Researcher: The target is a bacterial short-chain dehydrogenase: MDLGIEGKVALVTAATRGIGLGIAQALAKEGARVSVVARTESEVKRVAESIRGFGVAADVTTEEGCRKGVDETVRNLGPIEILVNNFGARAGTSWRDTGPNELEAAFAGNVVVSARMTQLVLPGMVERGWGRIVVITSVYGRESGGAPAYNAAKAAEISMVKSLAQDVAAKGVTVNSIAPGSILWEGGGWHRRQQADPEGIAEFVRQEMPTGRFGTVDEVAAVVAFVCSRQASLLTGACIPVDGTQGRSNT

The starting design is an 89-residue minibinder: GDDDDDDDEDFEKLIKSQRSIARDLVKSEKSDADTAEGDEDNIEYANFLLKKHGKSPQELAELLEAVEDGNDDFRDILENDDDDDDFFS

Co-folded model of the target and the binder:
Amino acid sequence: MDLGIEGKVALVTAATRGIGLGIAQALAKEGARVSVVARTESEVKRVAESIRGFGVAADVTTEEGCRKGVDETVRNLGPIEILVNNFGARAGTSWRDTGPNELEAAFAGNVVVSARMTQLVLPGMVERGWGRIVVITSVYGRESGGAPAYNAAKAAEISMVKSLAQDVAAKGVTVNSIAPGSILWEGGGWHRRQQADPEGIAEFVRQEMPTGRFGTVDEVAAVVAFVCSRQASLLTGACIPVDGTQGRSNT
Amino acid sequence: GDDDDDDDEDFEKLIKSQRSIARDLVKSEKSDADTAEGDEDNIEYANFLLKKHGKSPQELAELLEAVEDGNDDFRDILENDDDDDDFFS
């Protein structure tokens, strides 16, 4: 299937490792001109070279960093037609250490970041009559189970995606979220836990992963790439779990 | 089953795993990583282990505080079985 995104300019935040890197690679493989945005210049340059794309070293938790990421991408690749909001930030670990400050920080580091990046690219998408916006959320935006402030922020992103999708549906722009489950990748948290405690991780997988395994970055990235396709023009306002049915929510 | 020797070894493994997870969370706060998914993985596994051992989330927070203070006595915290009040209870 030709996804129809060859030559489209894509910007992916937090794209130098993990799920973000996989998304950048999948979009580049489909012929998109991909800009990766992350804080560390050497990592951004290395990833940009590896996908024959572009890279911007920027801190998207600031207004200036968001503008830099967008403006340099537009200057070098052209108008942004695909935006993947993958950046996220944790505050707190449990309700014992989660107060108003942690809730505000999680909202700022997840919801506000995605909203700023989106607001910078959306007017051009609407004017051109075509765009794809994806927000990487979490199964813990759909149900409880992790760090409470982060989970609350991810739930807010799911709501924001639906609201925006309805506002721009007539303009040829789709807005969706992808909610990954537990994904194994080299250097990630599950990878480090598996190296440190292989028997404990095997038990976790047996008890918590209905597929009997972790998901892969490529499995998430393939869904994101399809959601960005020409064919996905009626798929909008959705929160799409990619979790091997790890989550128990019916919807 | 009642495997008392396994219980002692299981608690030592829990403490070691929680220390390792807490150190990774502290390291992540100091790093240039642009995603929280590694932190989320670590917190999910820490919670799974606590549930497996019948321990509360308060014990994870106490463990993390001990690591931040450079104090490795978190084993005593876990073994003392506080009268837990959830701070919402």

Where do they meet?

Modeller: The binder's second helix and the loop before it lie across target loops carrying Arg17, Arg39 and Arg90, reaching on to Tyr140, Trp190 and Phe204. Its first helix meets target Arg192 and Arg193, and its third sits by Ser94 and Arg96. All structures and binding effects here are computed, so they are informed guesses rather than measurements.

Researcher: With the starting design as the reference, does Ala33Glu reduce the predicted affinity?

Modeller: No, it raises it. Binder Ala33, in that loop, makes only a backbone hydrogen bond to target Arg39. Glutamate keeps it and adds a salt bridge to target Arg17, which probably outweighs neighbouring Asp34's lost packing against target Ala38 and Arg39. This mutant becomes the reference.

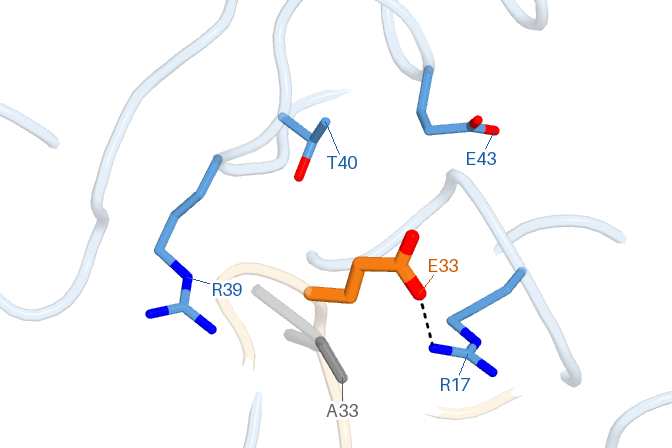
Ala33Glu, with the old side chain gray, the new one orange, and target Arg17, Arg39, Thr40 and Glu43 blue. Each close-up shows one of several predicted models, with close polar atoms joined by dashes; some don't hold up in repeat predictions, and the text doesn't count them.

Researcher: Is Glu37Phe predicted to make a better or a worse binder?

Modeller: A far worse one. Glu37, in the second helix, hydrogen-bonds to target Trp185 and the backbone of Ile19, and rests against both. Phenylalanine cannot make those bonds and finds no lasting contact, so the spot seems to need a polar group.

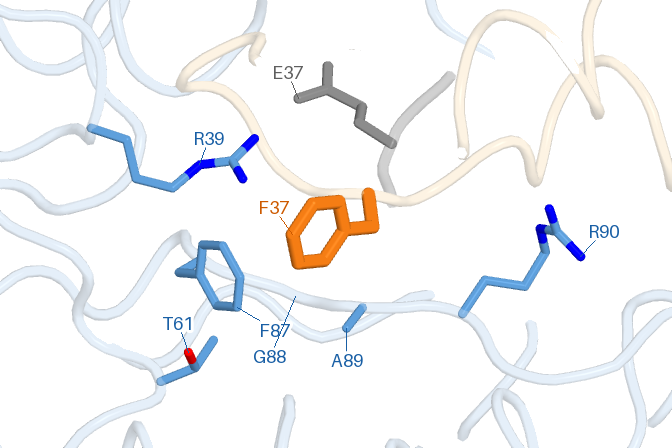
Glu37Phe near target Arg39, Phe87 and Arg90, with the old binder laid onto the new pose.

Researcher: Can Glu44Asp out-bind the reference in the model?

Modeller: No, it falls far short. Glu44, further along that helix, hydrogen-bonds to target Tyr140, Ser182 and Gln246 while lying against Tyr140, Trp190 and Phe204. The mutant has no reliable placement. Aspartate keeps the charge but is one carbon shorter, so reach probably matters.

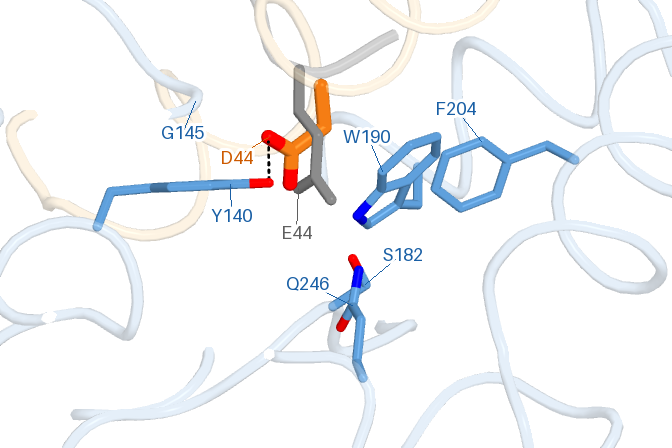
Glu44Asp among target Tyr140, Ser182, Trp190, Phe204 and Gln246.

Researcher: Does Glu33Gln+Lys52Asp lower the expected affinity?

Modeller: Yes, sharply, and the binding mode becomes uncertain. Glutamine removes the charge that pairs with target Arg17. Lys52, in the second helix, only grazes target Glu203, but aspartate there could repel it. Either mutation, or both, may be responsible.

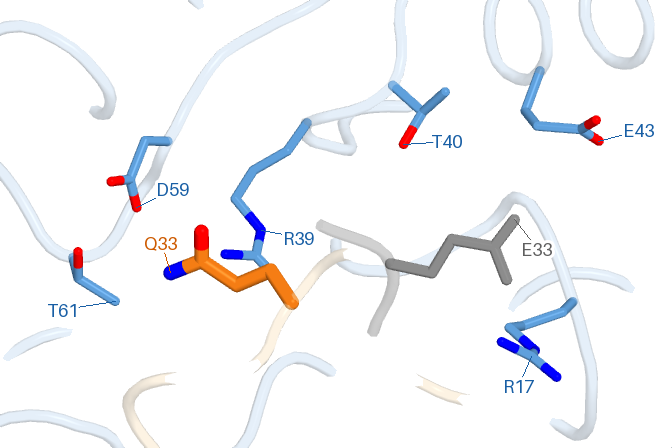
The Glu33Gln mutation near target Arg17 and Arg39, with the mutant laid onto the earlier design's pose.

Researcher: Is Glu33Phe better or worse for predicted binding?

Modeller: Much worse. No dependable pose emerges, so I cannot describe new contacts. An uncharged ring cannot replace the salt bridge to target Arg17, and its bulk may also suit this polar spot poorly.

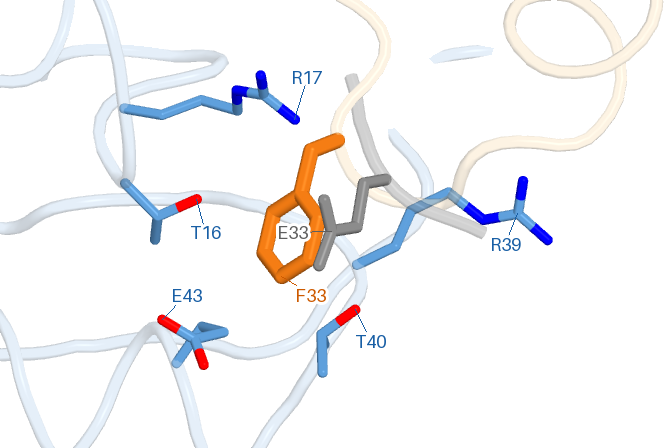
Glu33Phe beside target Thr16, Arg17, Arg39 and Thr40.

Researcher: Is Ile43Gln expected to beat the reference?

Modeller: No, it trails by a wide margin. Ile43, in the second helix, nestles against target Arg90, Thr93, Gly146 and Ala147. With glutamine the binder cannot be placed confidently. A flexible, polar side chain presumably fills that niche less well than a branched hydrocarbon.

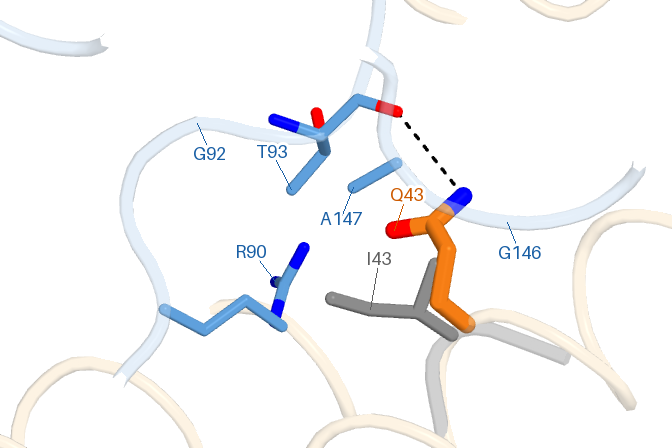
Ile43Gln with target Arg90, Thr93, Gly146 and Ala147.

Researcher: Does Ile43His weaken predicted binding?

Modeller: Yes, greatly, and the pose is again unresolved. Histidine offers a flat, polar ring where isoleucine gives nonpolar packing. Together with the glutamine result, this suggests that the niche prefers an aliphatic side chain.

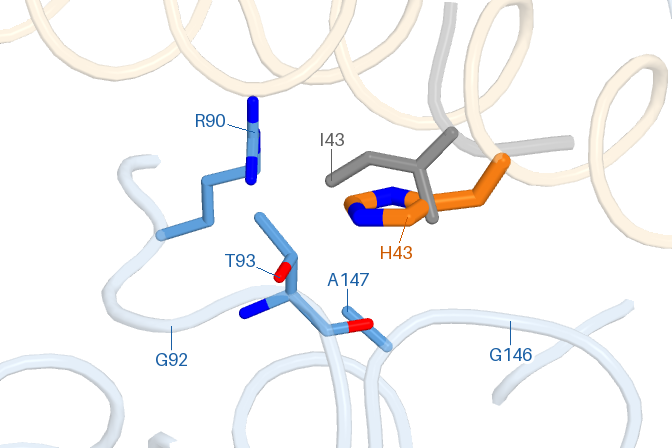
Ile43His with target Arg90, Gly92, Thr93, Gly146 and Ala147.

Researcher: Which way does Glu33Tyr move the prediction?

Modeller: Toward much weaker binding. Tyrosine keeps the backbone hydrogen bond to target Arg39 and leans on Arg17, but the salt bridge is gone. Contact with that arginine is apparently no substitute for pairing with its charge.

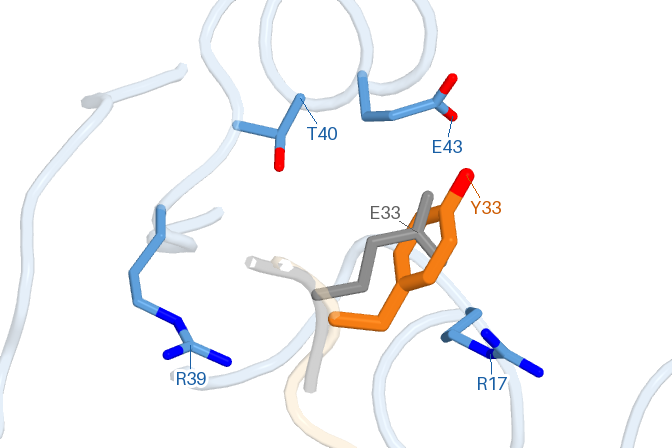
Glu33Tyr next to target Arg17, Arg39, Thr40 and Glu43.

Researcher: Can Glu33Gln+Phe88Tyr outdo the reference in computed affinity?

Modeller: No, it falls short. Gln33 keeps the backbone bond to target Arg39 and lies against that residue, but loses the Arg17 salt bridge. Binder position 88, in the tail, has no stable target contact with either ring. Elsewhere, binder Glu40 gains a hydrogen bond to target Ser138, and binder Leu25 loses its backbone bond to Arg90. The missing charge fits the other position 33 results, though this pair does not isolate it.

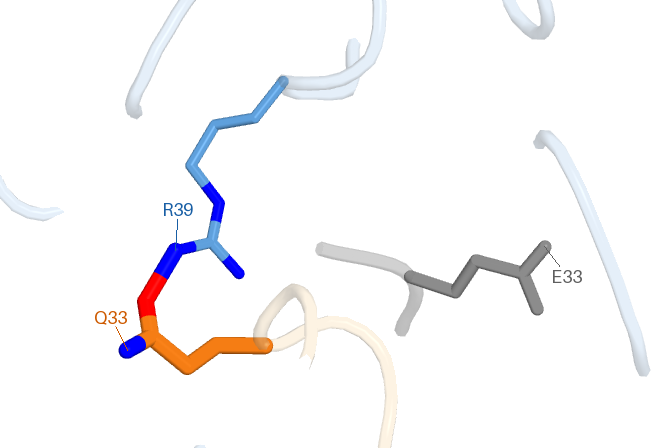
The Glu33Gln mutation by target Arg39, with the old binder laid onto the new pose.

Researcher: Does Glu40Gly cost any predicted affinity?

Modeller: Yes, a great deal. In the reference, Glu40 sits against target Tyr150, and without its side chain the model settles on no clear pose. Glycine also tends to destabilise helices, so lost contact and a looser second helix are both plausible causes.

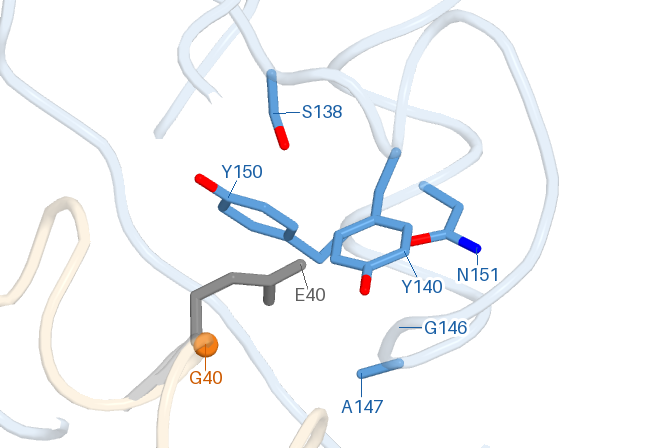
Glu40Gly near target Ser138, Tyr140 and Tyr150.

Researcher: Should Tyr45Met give a stronger or a weaker binder?

Modeller: A much weaker one, by prediction. Tyr45, in the second helix, fits among target Trp190, Arg193, Gly200, Ile201 and Phe204 and hydrogen-bonds to Asp197. The mutant's position on the target is uncertain. Methionine is hydrophobic but probably cannot fill the pocket as a broad, rigid ring does.

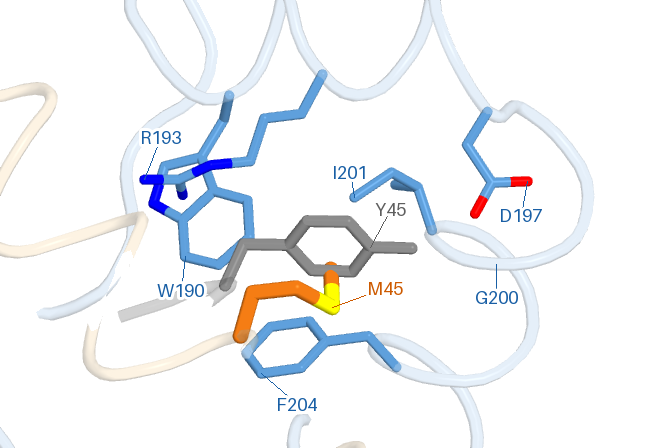
Tyr45Met amid target Trp190, Arg193, Asp197, Ile201 and Phe204.

Researcher: Can Gln58Asn+Ala61Pro out-bind the reference in the model?

Modeller: Yes, it can. In the third helix, Gln58 only brushes target Arg96 and Ala61 rests on it. Asn58 lies against Arg96 and hydrogen-bonds to its backbone and to target Ser94, while Pro61 meets Ser94 and Asp97. Binder Leu60 and Phe87 also pick up target Thr93 and Trp95, respectively, although binder Leu25 lets go of Arg90. A closer fit along this target loop may explain the gain, but neither mutation can be credited alone. Both enter the reference.

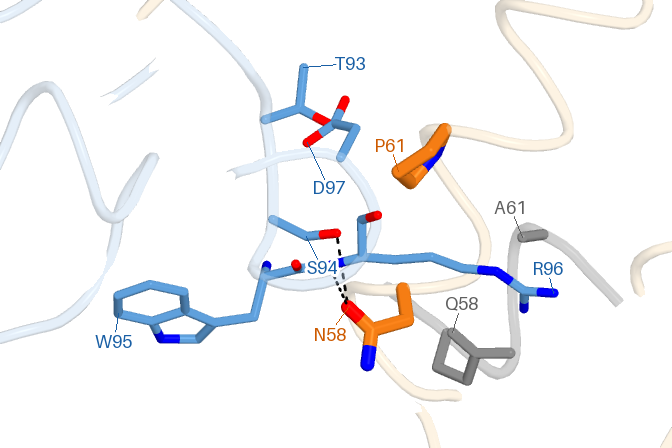
Gln58Asn+Ala61Pro along target Thr93 to Asp97, with the old binder laid onto the new pose.

Researcher: Does Asp84Tyr reduce the predicted affinity?

Modeller: Yes, severely. Neither residue at this position, near the binder's C-terminus, holds a steady contact with the target. Elsewhere, binder Glu37 loses its bond to the target Ile19 backbone, and binder Ile43 regains contact with Gly146. These shifts do not readily explain so large a drop.

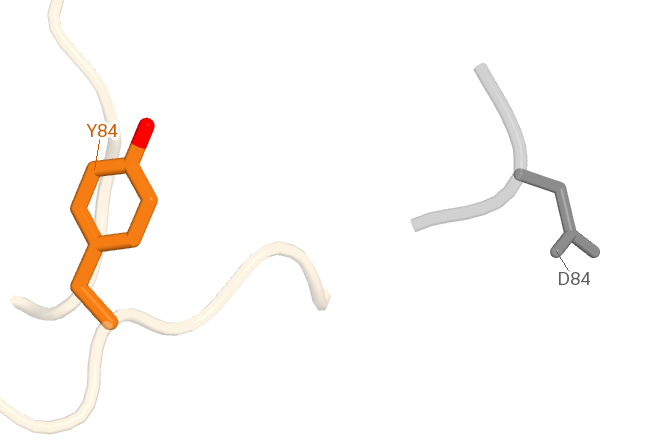
Asp84Tyr, with the old binder laid onto the new pose and no target residue close enough to draw.

Researcher: Does Tyr45Phe make a better or a worse binder in the model?

Modeller: Neither; it stays comparable. Removing the hydroxyl costs hydrogen bonds to target Asp197 and the backbone of Gly200 and Ile201. The ring keeps its packing and now also lies against Asp197, as does binder Ser17. The ring therefore seems to matter more than the hydroxyl. The reference keeps tyrosine.

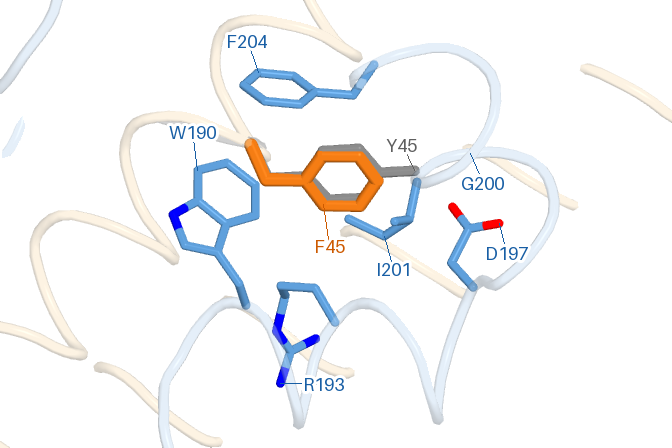
Tyr45Phe amid target Trp190, Arg193, Asp197, Ile201 and Phe204.

Researcher: Is Pro61Leu+Glu62Trp expected to bind more tightly than the reference?

Modeller: No, more weakly. In the third helix, Leu61 keeps proline's contact with target Asp97 but trades Ser94 for Arg96. Trp62 lies against Arg96, where glutamate makes a salt bridge, and binder Glu37 loses its bond to the target Ile19 backbone. Giving up the charge pair may hurt, but the two mutations cannot be separated.

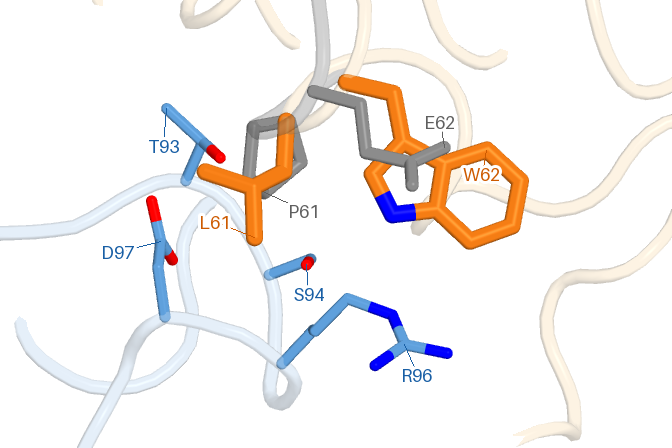
Pro61Leu+Glu62Trp beside target Thr93, Ser94, Arg96 and Asp97.

Researcher: Does Tyr45Leu lower the computed affinity?

Modeller: Yes, by a lot. Leucine still touches target Trp190, Arg193, Ile201 and Phe204, but loses Gly200 and the hydrogen bonds. Since phenylalanine manages without those bonds, the likelier problem, as with methionine, is the missing aromatic ring.

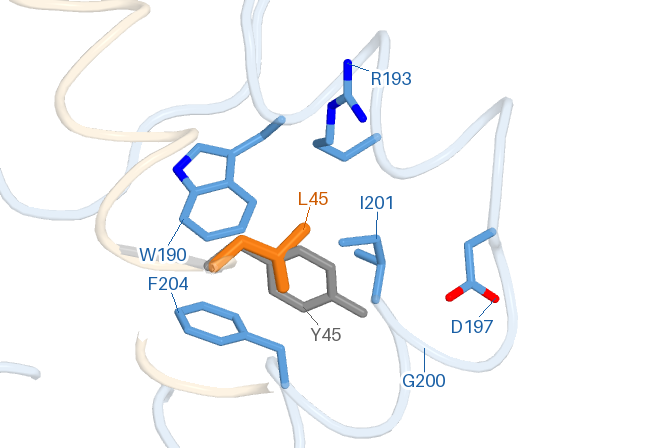
Tyr45Leu amid target Trp190, Arg193, Gly200, Ile201 and Phe204.

Researcher: Is Gly38Asp predicted to make a better or a worse binder?

Modeller: A better one. Gly38, early in the second helix, makes only glancing contact with target Gly189. Aspartate forms a salt bridge to target Arg17, and binder Asp34 and Leu25 gain backbone hydrogen bonds to Arg17 and Arg90, respectively. The added charge pair probably helps, and replacing glycine may also steady the helix. This mutant becomes the reference.

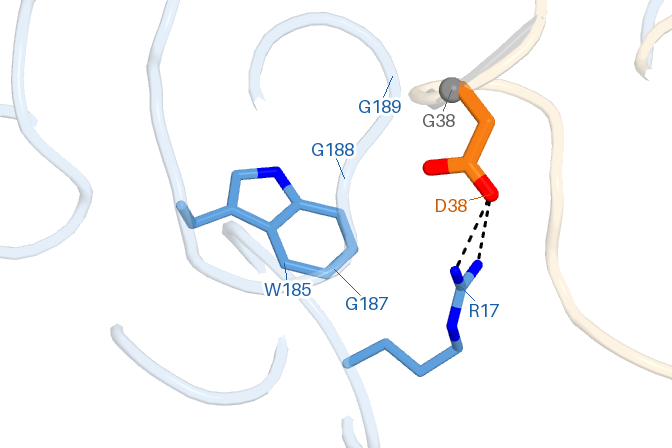
Gly38Asp near target Arg17, Trp185 and Gly189.

Researcher: Which design comes out best overall?

Modeller: The one carrying Ala33Glu+Gly38Asp+Gln58Asn+Ala61Pro, which has a confidently modelled interface and is predicted to bind far better than the start. Its sequence is: GDDDDDDDEDFEKLIKSQRSIARDLVKSEKSDEDTAEDDEDNIEYANFLLKKHGKSPNELPELLEAVEDGNDDFRDILENDDDDDDFFS

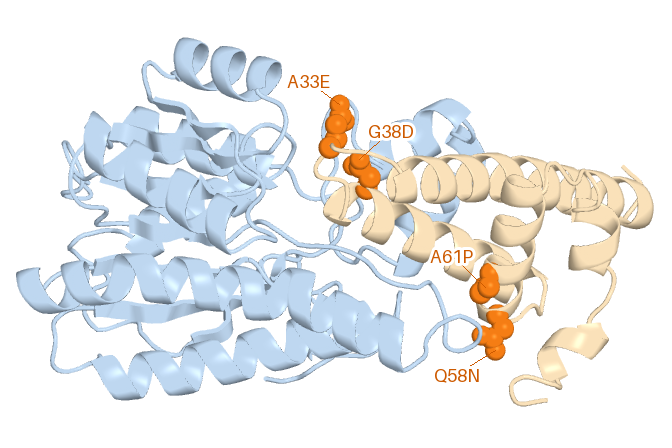
The whole final complex, with the target pale blue, the binder pale orange and side chains that differ from the start as orange spheres.

Researcher: What does this target want from a binder?

Modeller: The predictions favor acidic side chains facing its arginines, notably binder Glu33 and Asp38 at target Arg17. Binder Asp24, Glu29, Asp34, Asp39 and Glu62 also form salt bridges, though none is tested alone.

Along the second helix, they favor glutamate at 37 and 40, glutamate's full reach at 44, isoleucine at 43, and tyrosine or phenylalanine at 45, in the pocket by target Trp190 and Phe204. In the third helix, they favor Asn58 and Pro61 together against the target loop from Ser94 to Asp97.

They argue against trading the acids at 33 or 37 for rings, putting glycine at 40, shortening 44, making 43 polar or making 45 aliphatic. Even a position without target contacts deserves caution, as the predicted loss with Asp84Tyr shows.